# Swapping side chains on a minibinder for a Pedobacter cryoconitis isomerase

The target is an isomerase from Pedobacter cryoconitis, or possibly one domain of it. Its binding site combines a helix, a patch of largely hydrophobic strand residues and several surrounding loops.

Target sequence: MQTIEESITQYGKAWSTKGLENIKMALKNCWTPVSTYVDTQNDMITGIDDLAAHINELHEQTPGNKLQQLSKVDHHHNSGRFSWEFTGPDGKKIPGMDFLEFNDQNQITSIVGFFGPFTDL

Starting binder, 64 residues: LDAFFAGFDSIFELLAWFDANIPEDEADYDRLYTDYVFGFIRVRKEERAYARAHGLPLRSRRRR

A model of the two together, with the target as the first chain:
């Protein structure tokens, strides 16, 4: 059984993988048919195929992008969080973070992504 | 805002506009950059999904 840390590594690899079928294969062990993804810009996406299509669209629209995990997964009670950085085609960087939930098999069941820096008080 | 994004043929056109119009010392620059980049990506994803569902041509022409 893989750890949640390994599942997040596989998830991150999916976002760095080109080609729709390759992306689906990268999600195979860390995602499920009922897992959901939502972020600042996008309504909820359910399942492996639709998330893979979404990731593929990102690569098509931002050639040369880079998504990099910046923190370890901080987790408790089947919930977790980690930070990441998106580098656009112009080399500029956008920070973000994901909140996640995962099952007892350490498959990710939901991701809620937050794009951009926190807003100061 | 969706209509604004629709006026660009690619992320590179948007970024050229952003660089020409939003100075790097602008308050909330990083938030604006984030919203413009990912807003554009969402709008293009939605446009491409709509075009596929209705048998319309995709936007594939690029400015040179």

The binder's third helix makes most of the contacts, while its second helix meets the target's Pro63, Pro89, Asp90 and Lys92. Each variant swaps binder residues in the current lead, initially the starting design. All structures and binding changes here are computed predictions, not experimental observations.

## T34Q, R44H and K45R

The binder receives T34Q, R44H and K45R, and the predicted outcome is a decline in binding. Gln34 keeps Thr34's packing on the target's Ile94 and Phe115 but loses Gly116, and His44 only grazes the target's Gln61. Arg45 hydrogen-bonds to the target's Asn42 instead of His54. The binder's Tyr29 and Arg31 also lose hydrogen bonds, suggesting a wider disturbance.

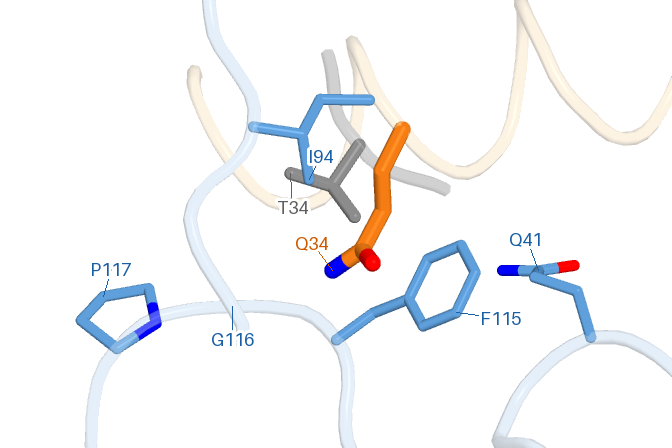
T34Q near the target's Ile94, Phe115 and Gly116, with the old side chain gray, the new one orange and target residues blue. In every panel, a dashed line is a polar contact in that particular model; the discussion ignores those that don't recur across predictions.

## L15E and R42Q

In this binder, L15E with R42Q sharply reduces predicted binding. No reliable pose emerges. Leu15 rests on the target's Asp90, which could repel a glutamate. Arg42 hydrogen-bonds to the target's Gln41, including its backbone, and a shorter glutamine may not reach.

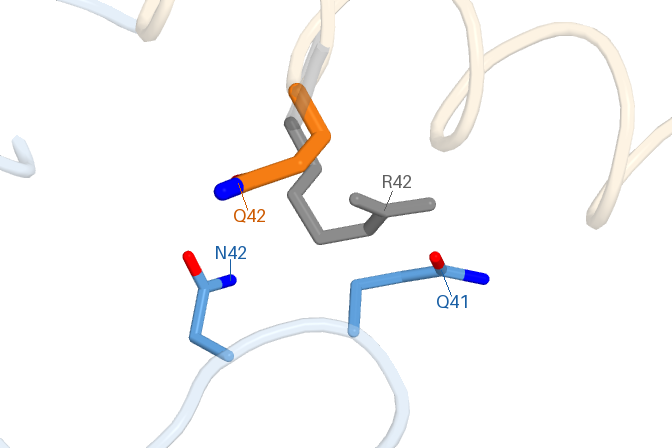
R42Q beside the target's Gln41 and Asn42.

## F40Q and K45L

The takeaway for F40Q and K45L is that modelled binding deteriorates badly. The binder's placement becomes uncertain. Phe40 only brushes the target's Gln61, whereas Lys45 lies against the target's Glu57 and gives His54 a hydrogen bond that leucine cannot supply.

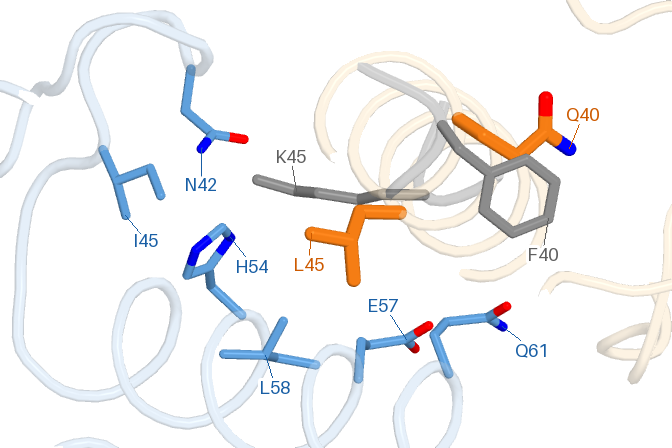
K45L and F40Q with the target's His54, Glu57 and Gln61.

## F40L and R44A

After F40L and R44A, the binder is expected to hold the target far more loosely than the current lead does. Leu40 makes no lasting contact, Ala44 still packs against the target's Gln61, and the binder's Asp19 sits near the like-charged target Asp90. These modest changes hardly explain so large a drop.

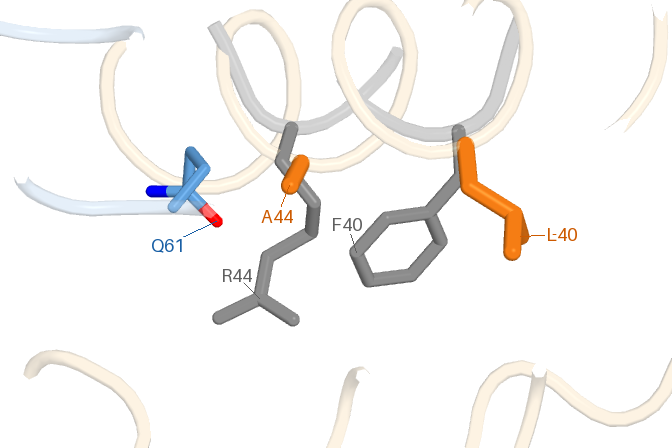
R44A and F40L near the target's Gln61.

## D19N, F38Y and F40L

Owing to D19N, F38Y and F40L, the modelled complex weakens greatly. There is no trustworthy pose. Neutral asparagine cannot keep Asp19's salt bridge to the target's Lys92. Phe38 nestles against the target's Phe86, Ile94 and Phe115, where tyrosine's hydroxyl may be costly to bury.

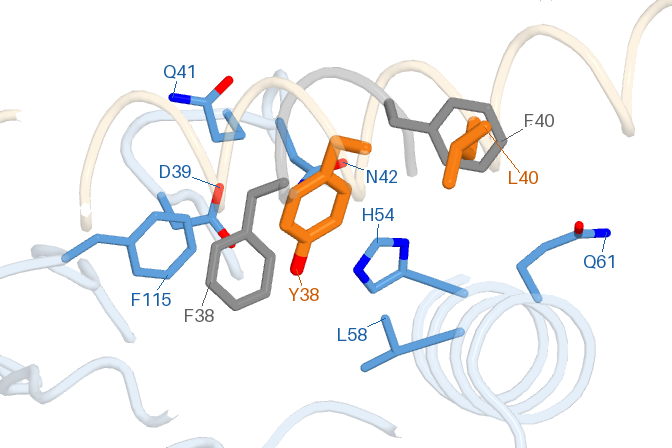
F38Y and F40L with the target's Gln41, Leu58, Gln61 and Phe115.

## Y33Q and R44I

Y33Q and R44I go in, and the result is a steep decline in predicted binding. The pose is unresolved. Tyr33 hydrogen-bonds to the target's Asp90 while packing on Lys92 and Ile94, a double role that probably needs its ring. Ile44's effect beside the target's Gln61 cannot be separated out.

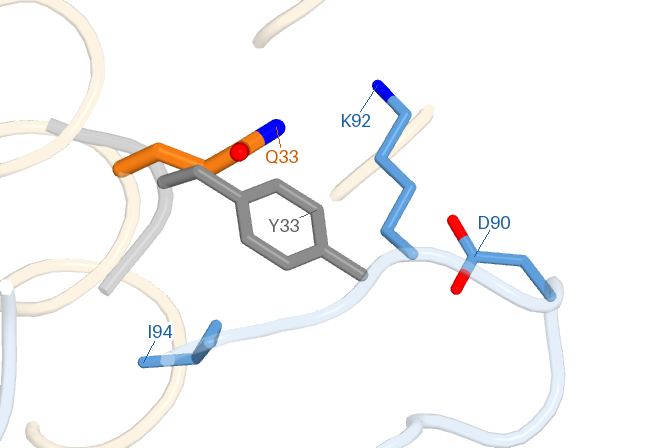
Y33Q beside the target's Asp90, Lys92 and Ile94.

## R31A and F40L

Together, R31A and F40L reduce computed binding. Arg31 hydrogen-bonds to the target's backbone at Phe115 and Pro117, but neither Ala31 nor Leu40 keeps a steady contact. The lost bonds are a plausible cause, although the binder's Ile41 gains packing on the target's Gln61.

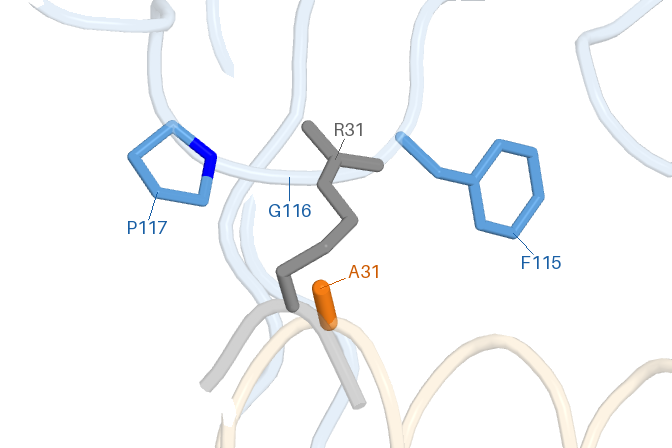
R31A near the target's Phe115, Gly116 and Pro117.

## R31L and K45E

With R31L and K45E, predicted binding deteriorates severely. No dependable pose is found. Leucine cannot make Arg31's hydrogen bonds to the target backbone, and Glu45 would put a negative charge beside the target's Glu57.

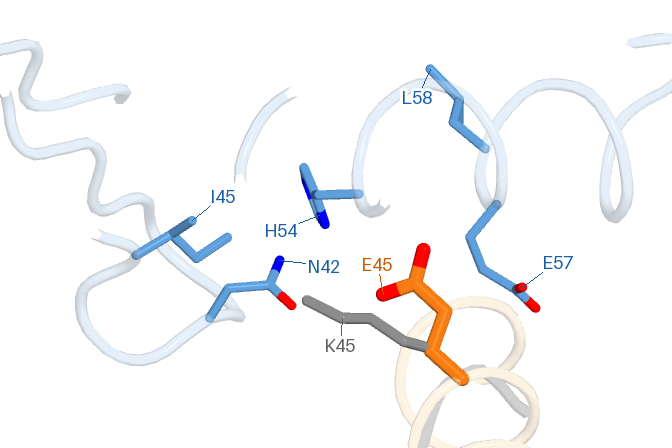
K45E, laid onto the earlier design's pose, near the target's His54 and Glu57.

## L15H and Y33E

After L15H and Y33E, the predicted grip is much looser than the current lead's. The binder finds no clear position. Both residues border the target's Asp90, and glutamate would replace Tyr33's ring and hydrogen-bond donor with a repelling charge.

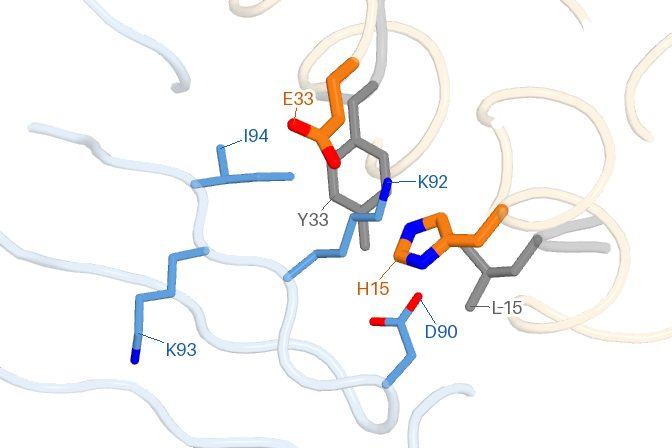
Y33E and L15H with the target's Asp90, Lys92 and Ile94.

## L15H and R61S

Owing to L15H and R61S, the computed complex strengthens. His15 keeps Leu15's contact with the target's Asp90 and adds Pro89, whose ring may suit a flat side chain. The binder's loop position 61 has no steady contact before or after. His15's presence here points to Y33E as the previous variant's likelier problem. This becomes the current lead.

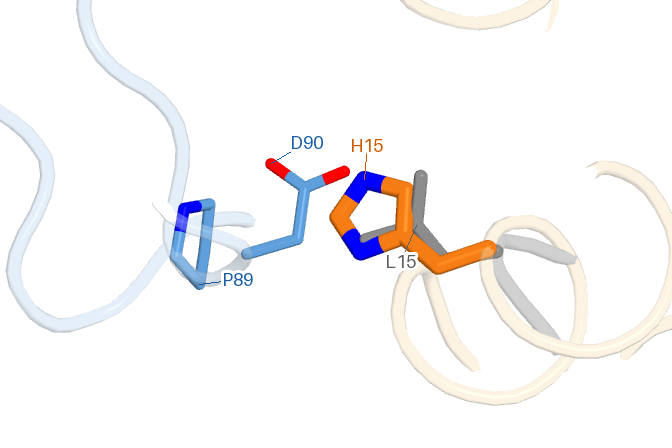
L15H against the target's Pro89 and Asp90.

## S10D and R44V

The next swaps are S10D and R44V, and the predicted outcome is an improvement. Like Arg44, Val44 packs on the target's Gln61, so that contact needs no positive charge. The binder's loop position 10 stays clear of the target. The contacts do not explain the gain, but both swaps carry forward.

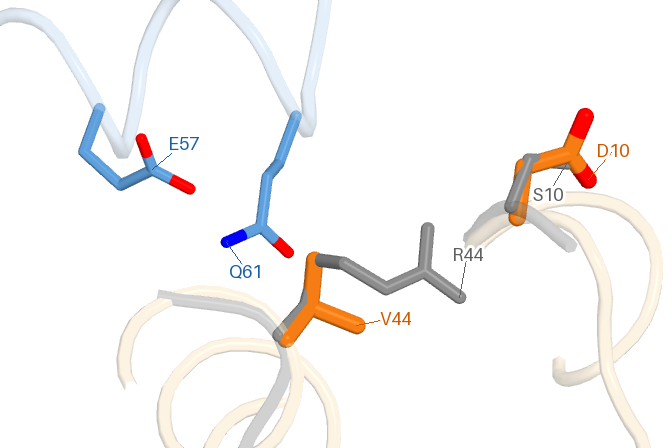
R44V and S10D, with the target's Glu57 and Gln61.

## I41R and K45R

In this binder, I41R with K45R drastically reduces modelled binding. No convincing pose remains. The binder's Ile41 fits against the target's Leu58, Gln61 and Thr62, a partly hydrophobic spot probably ill suited to a long, charged arginine. Arg45 keeps the charge but changes the geometry beside the target's His54.

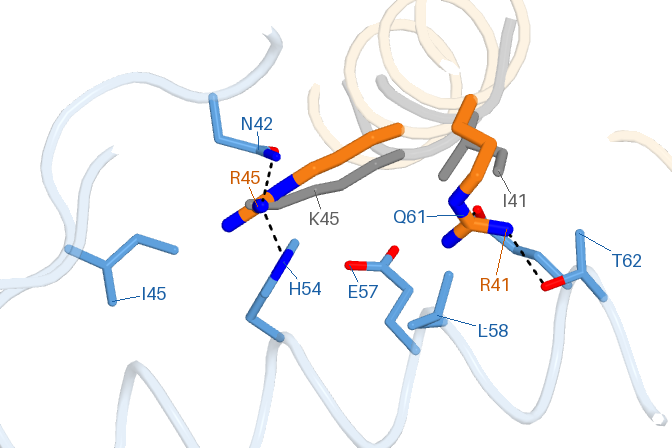
I41R and K45R with the target's His54, Glu57, Leu58 and Thr62.

## H15K and G39T

The takeaway for H15K and G39T is that predicted binding deteriorates. Lys15 adds a salt bridge to the target's Asp90, and Thr39 hydrogen-bonds to the target's Gln41, which Gly39 only skims. However, the binder's Asp19 and Tyr29 lose their bonds to the target's Lys92, and its Phe12 leaves the target's Pro63. These losses seem to outweigh the gains.

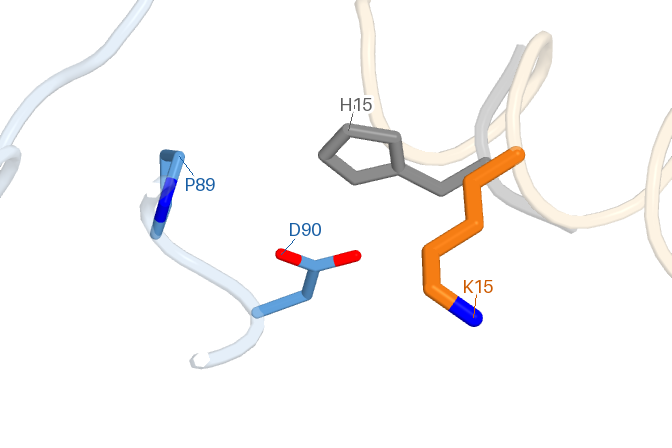
H15K beside the target's Pro89 and Asp90.

## V37M and G39M

After V37M and G39M, the binder is predicted to hold on far more loosely than the current lead. Its pose is uncertain. Val37 sits on the target's Ile94 and Gly39 lies near the target's Gln41, so methionine might crowd either place.

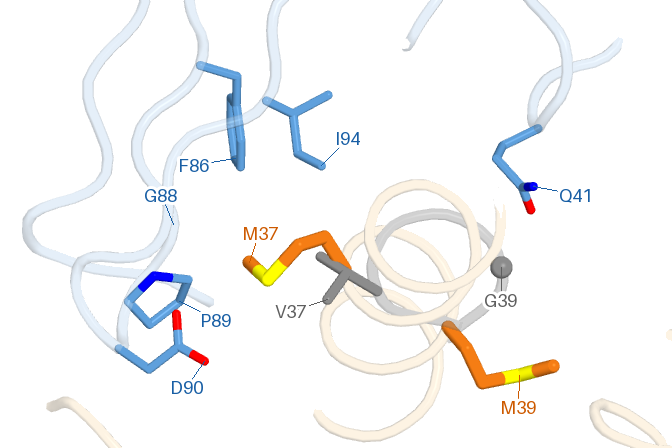
V37M and G39M with the target's Gln41, Phe86 and Ile94.

## R31V and K45T

Owing to R31V and K45T, the modelled complex weakens considerably. Val31 touches the target's Pro117 and Thr45 the target's Glu57, but the hydrogen bonds of Arg31 and Lys45 are gone. The binder's Arg42 also loses its bond to the target's Gln41 backbone. Packing alone appears a poor substitute.

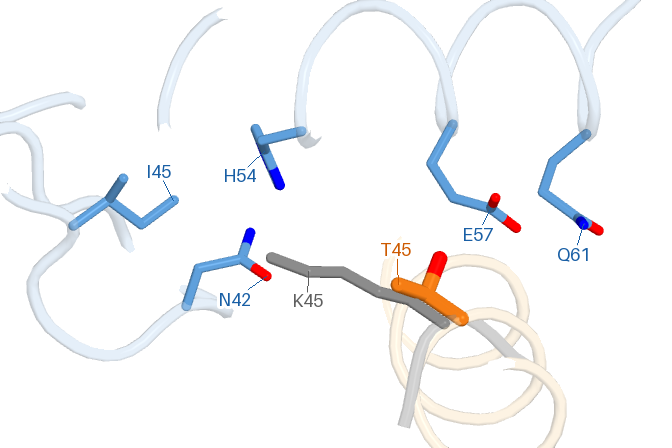
K45T near the target's His54 and Glu57.

## F4L, G7Q and T34S

F4L, G7Q and T34S enter together, and the outcome is improved predicted binding. Ser34 trades Thr34's packing for a hydrogen bond to the target's Gly116 backbone, and the binder's Arg31 gains packing on the target's Pro117. The smaller side chain may let that loop settle closer. Positions 4 and 7, in the binder's first helix, make no steady contact but could contribute indirectly. All three swaps join the current lead.

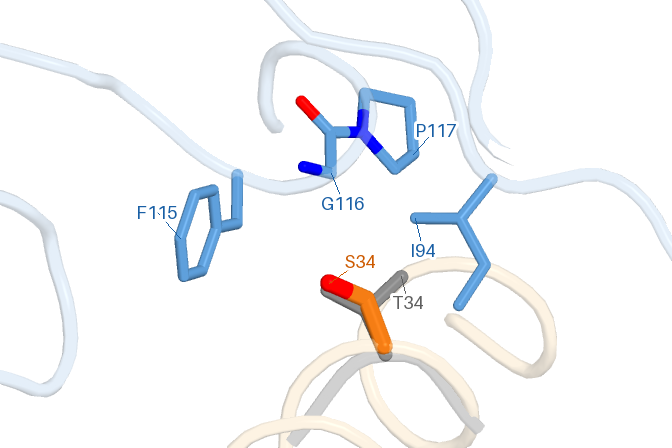
T34S with the target's Ile94, Phe115, Gly116 and Pro117.

## H15F and S61G

In this binder, H15F with S61G leaves predicted binding about the same. The new Phe15 packs on the target's Pro89 and Asp90 just as His15 does, suggesting that ring shape matters more than polarity. The binder's position 61 remains out of contact. The current lead stays.

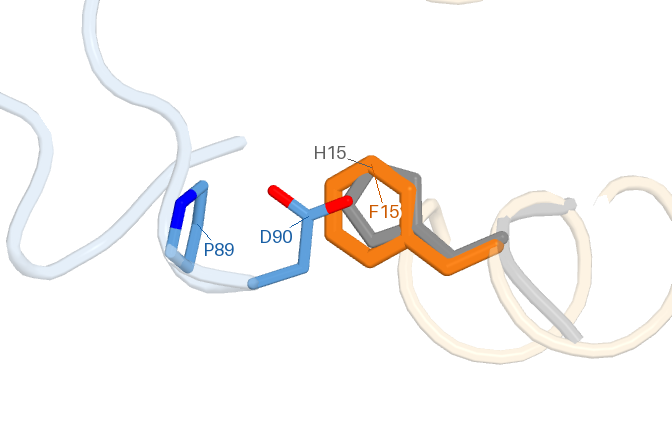
H15F against the target's Pro89 and Asp90.

## The final design

The best design carries F4L, G7Q, S10D, L15H, T34S, R44V and R61S. It is predicted to bind far better than the starting binder, with a confidently modelled interface.

Final sequence: LDALFAQFDDIFELHAWFDANIPEDEADYDRLYSDYVFGFIRVVKEERAYARAHGLPLRSSRRR

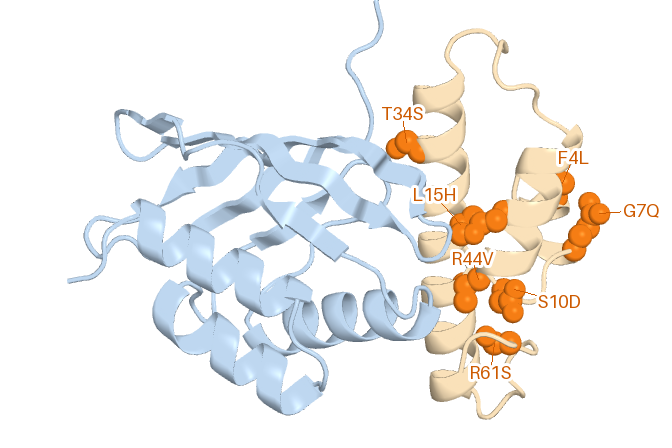
The whole final complex, with the target pale blue, the binder pale orange and side chains that differ from the start as orange spheres.

## What this target wants

Because the swaps come in groups, single-position preferences are inferences. The predictions favor a hydrophobic center on the binder's third helix: Val37 and Phe38 on the target's strands, and Ile41 against its helix. The binder's Tyr33 adds a ring and a hydrogen bond to the target's Asp90.

Around that center, they favor long, positive side chains. The binder's Arg31 reaches the target's Phe115 and Pro117 backbone, Arg42 its Gln41, Lys45 its Asn42 and His54, and Arg48 its Glu57 and Glu60. Binder Asp19 and Tyr29 hold the target's Lys92. A ring suits binder position 15, a small hydroxyl side chain suits 34, and valine suffices at 44.

The predictions argue against acids facing the target's Asp90 or Glu57, bulkier or more polar residues in the center, and shortening the hydrogen-bonding arginines or lysine. Every variant replacing the binder's Phe40 also fares worse, despite its slight contact. A new salt bridge may not pay if established contacts are lost with it.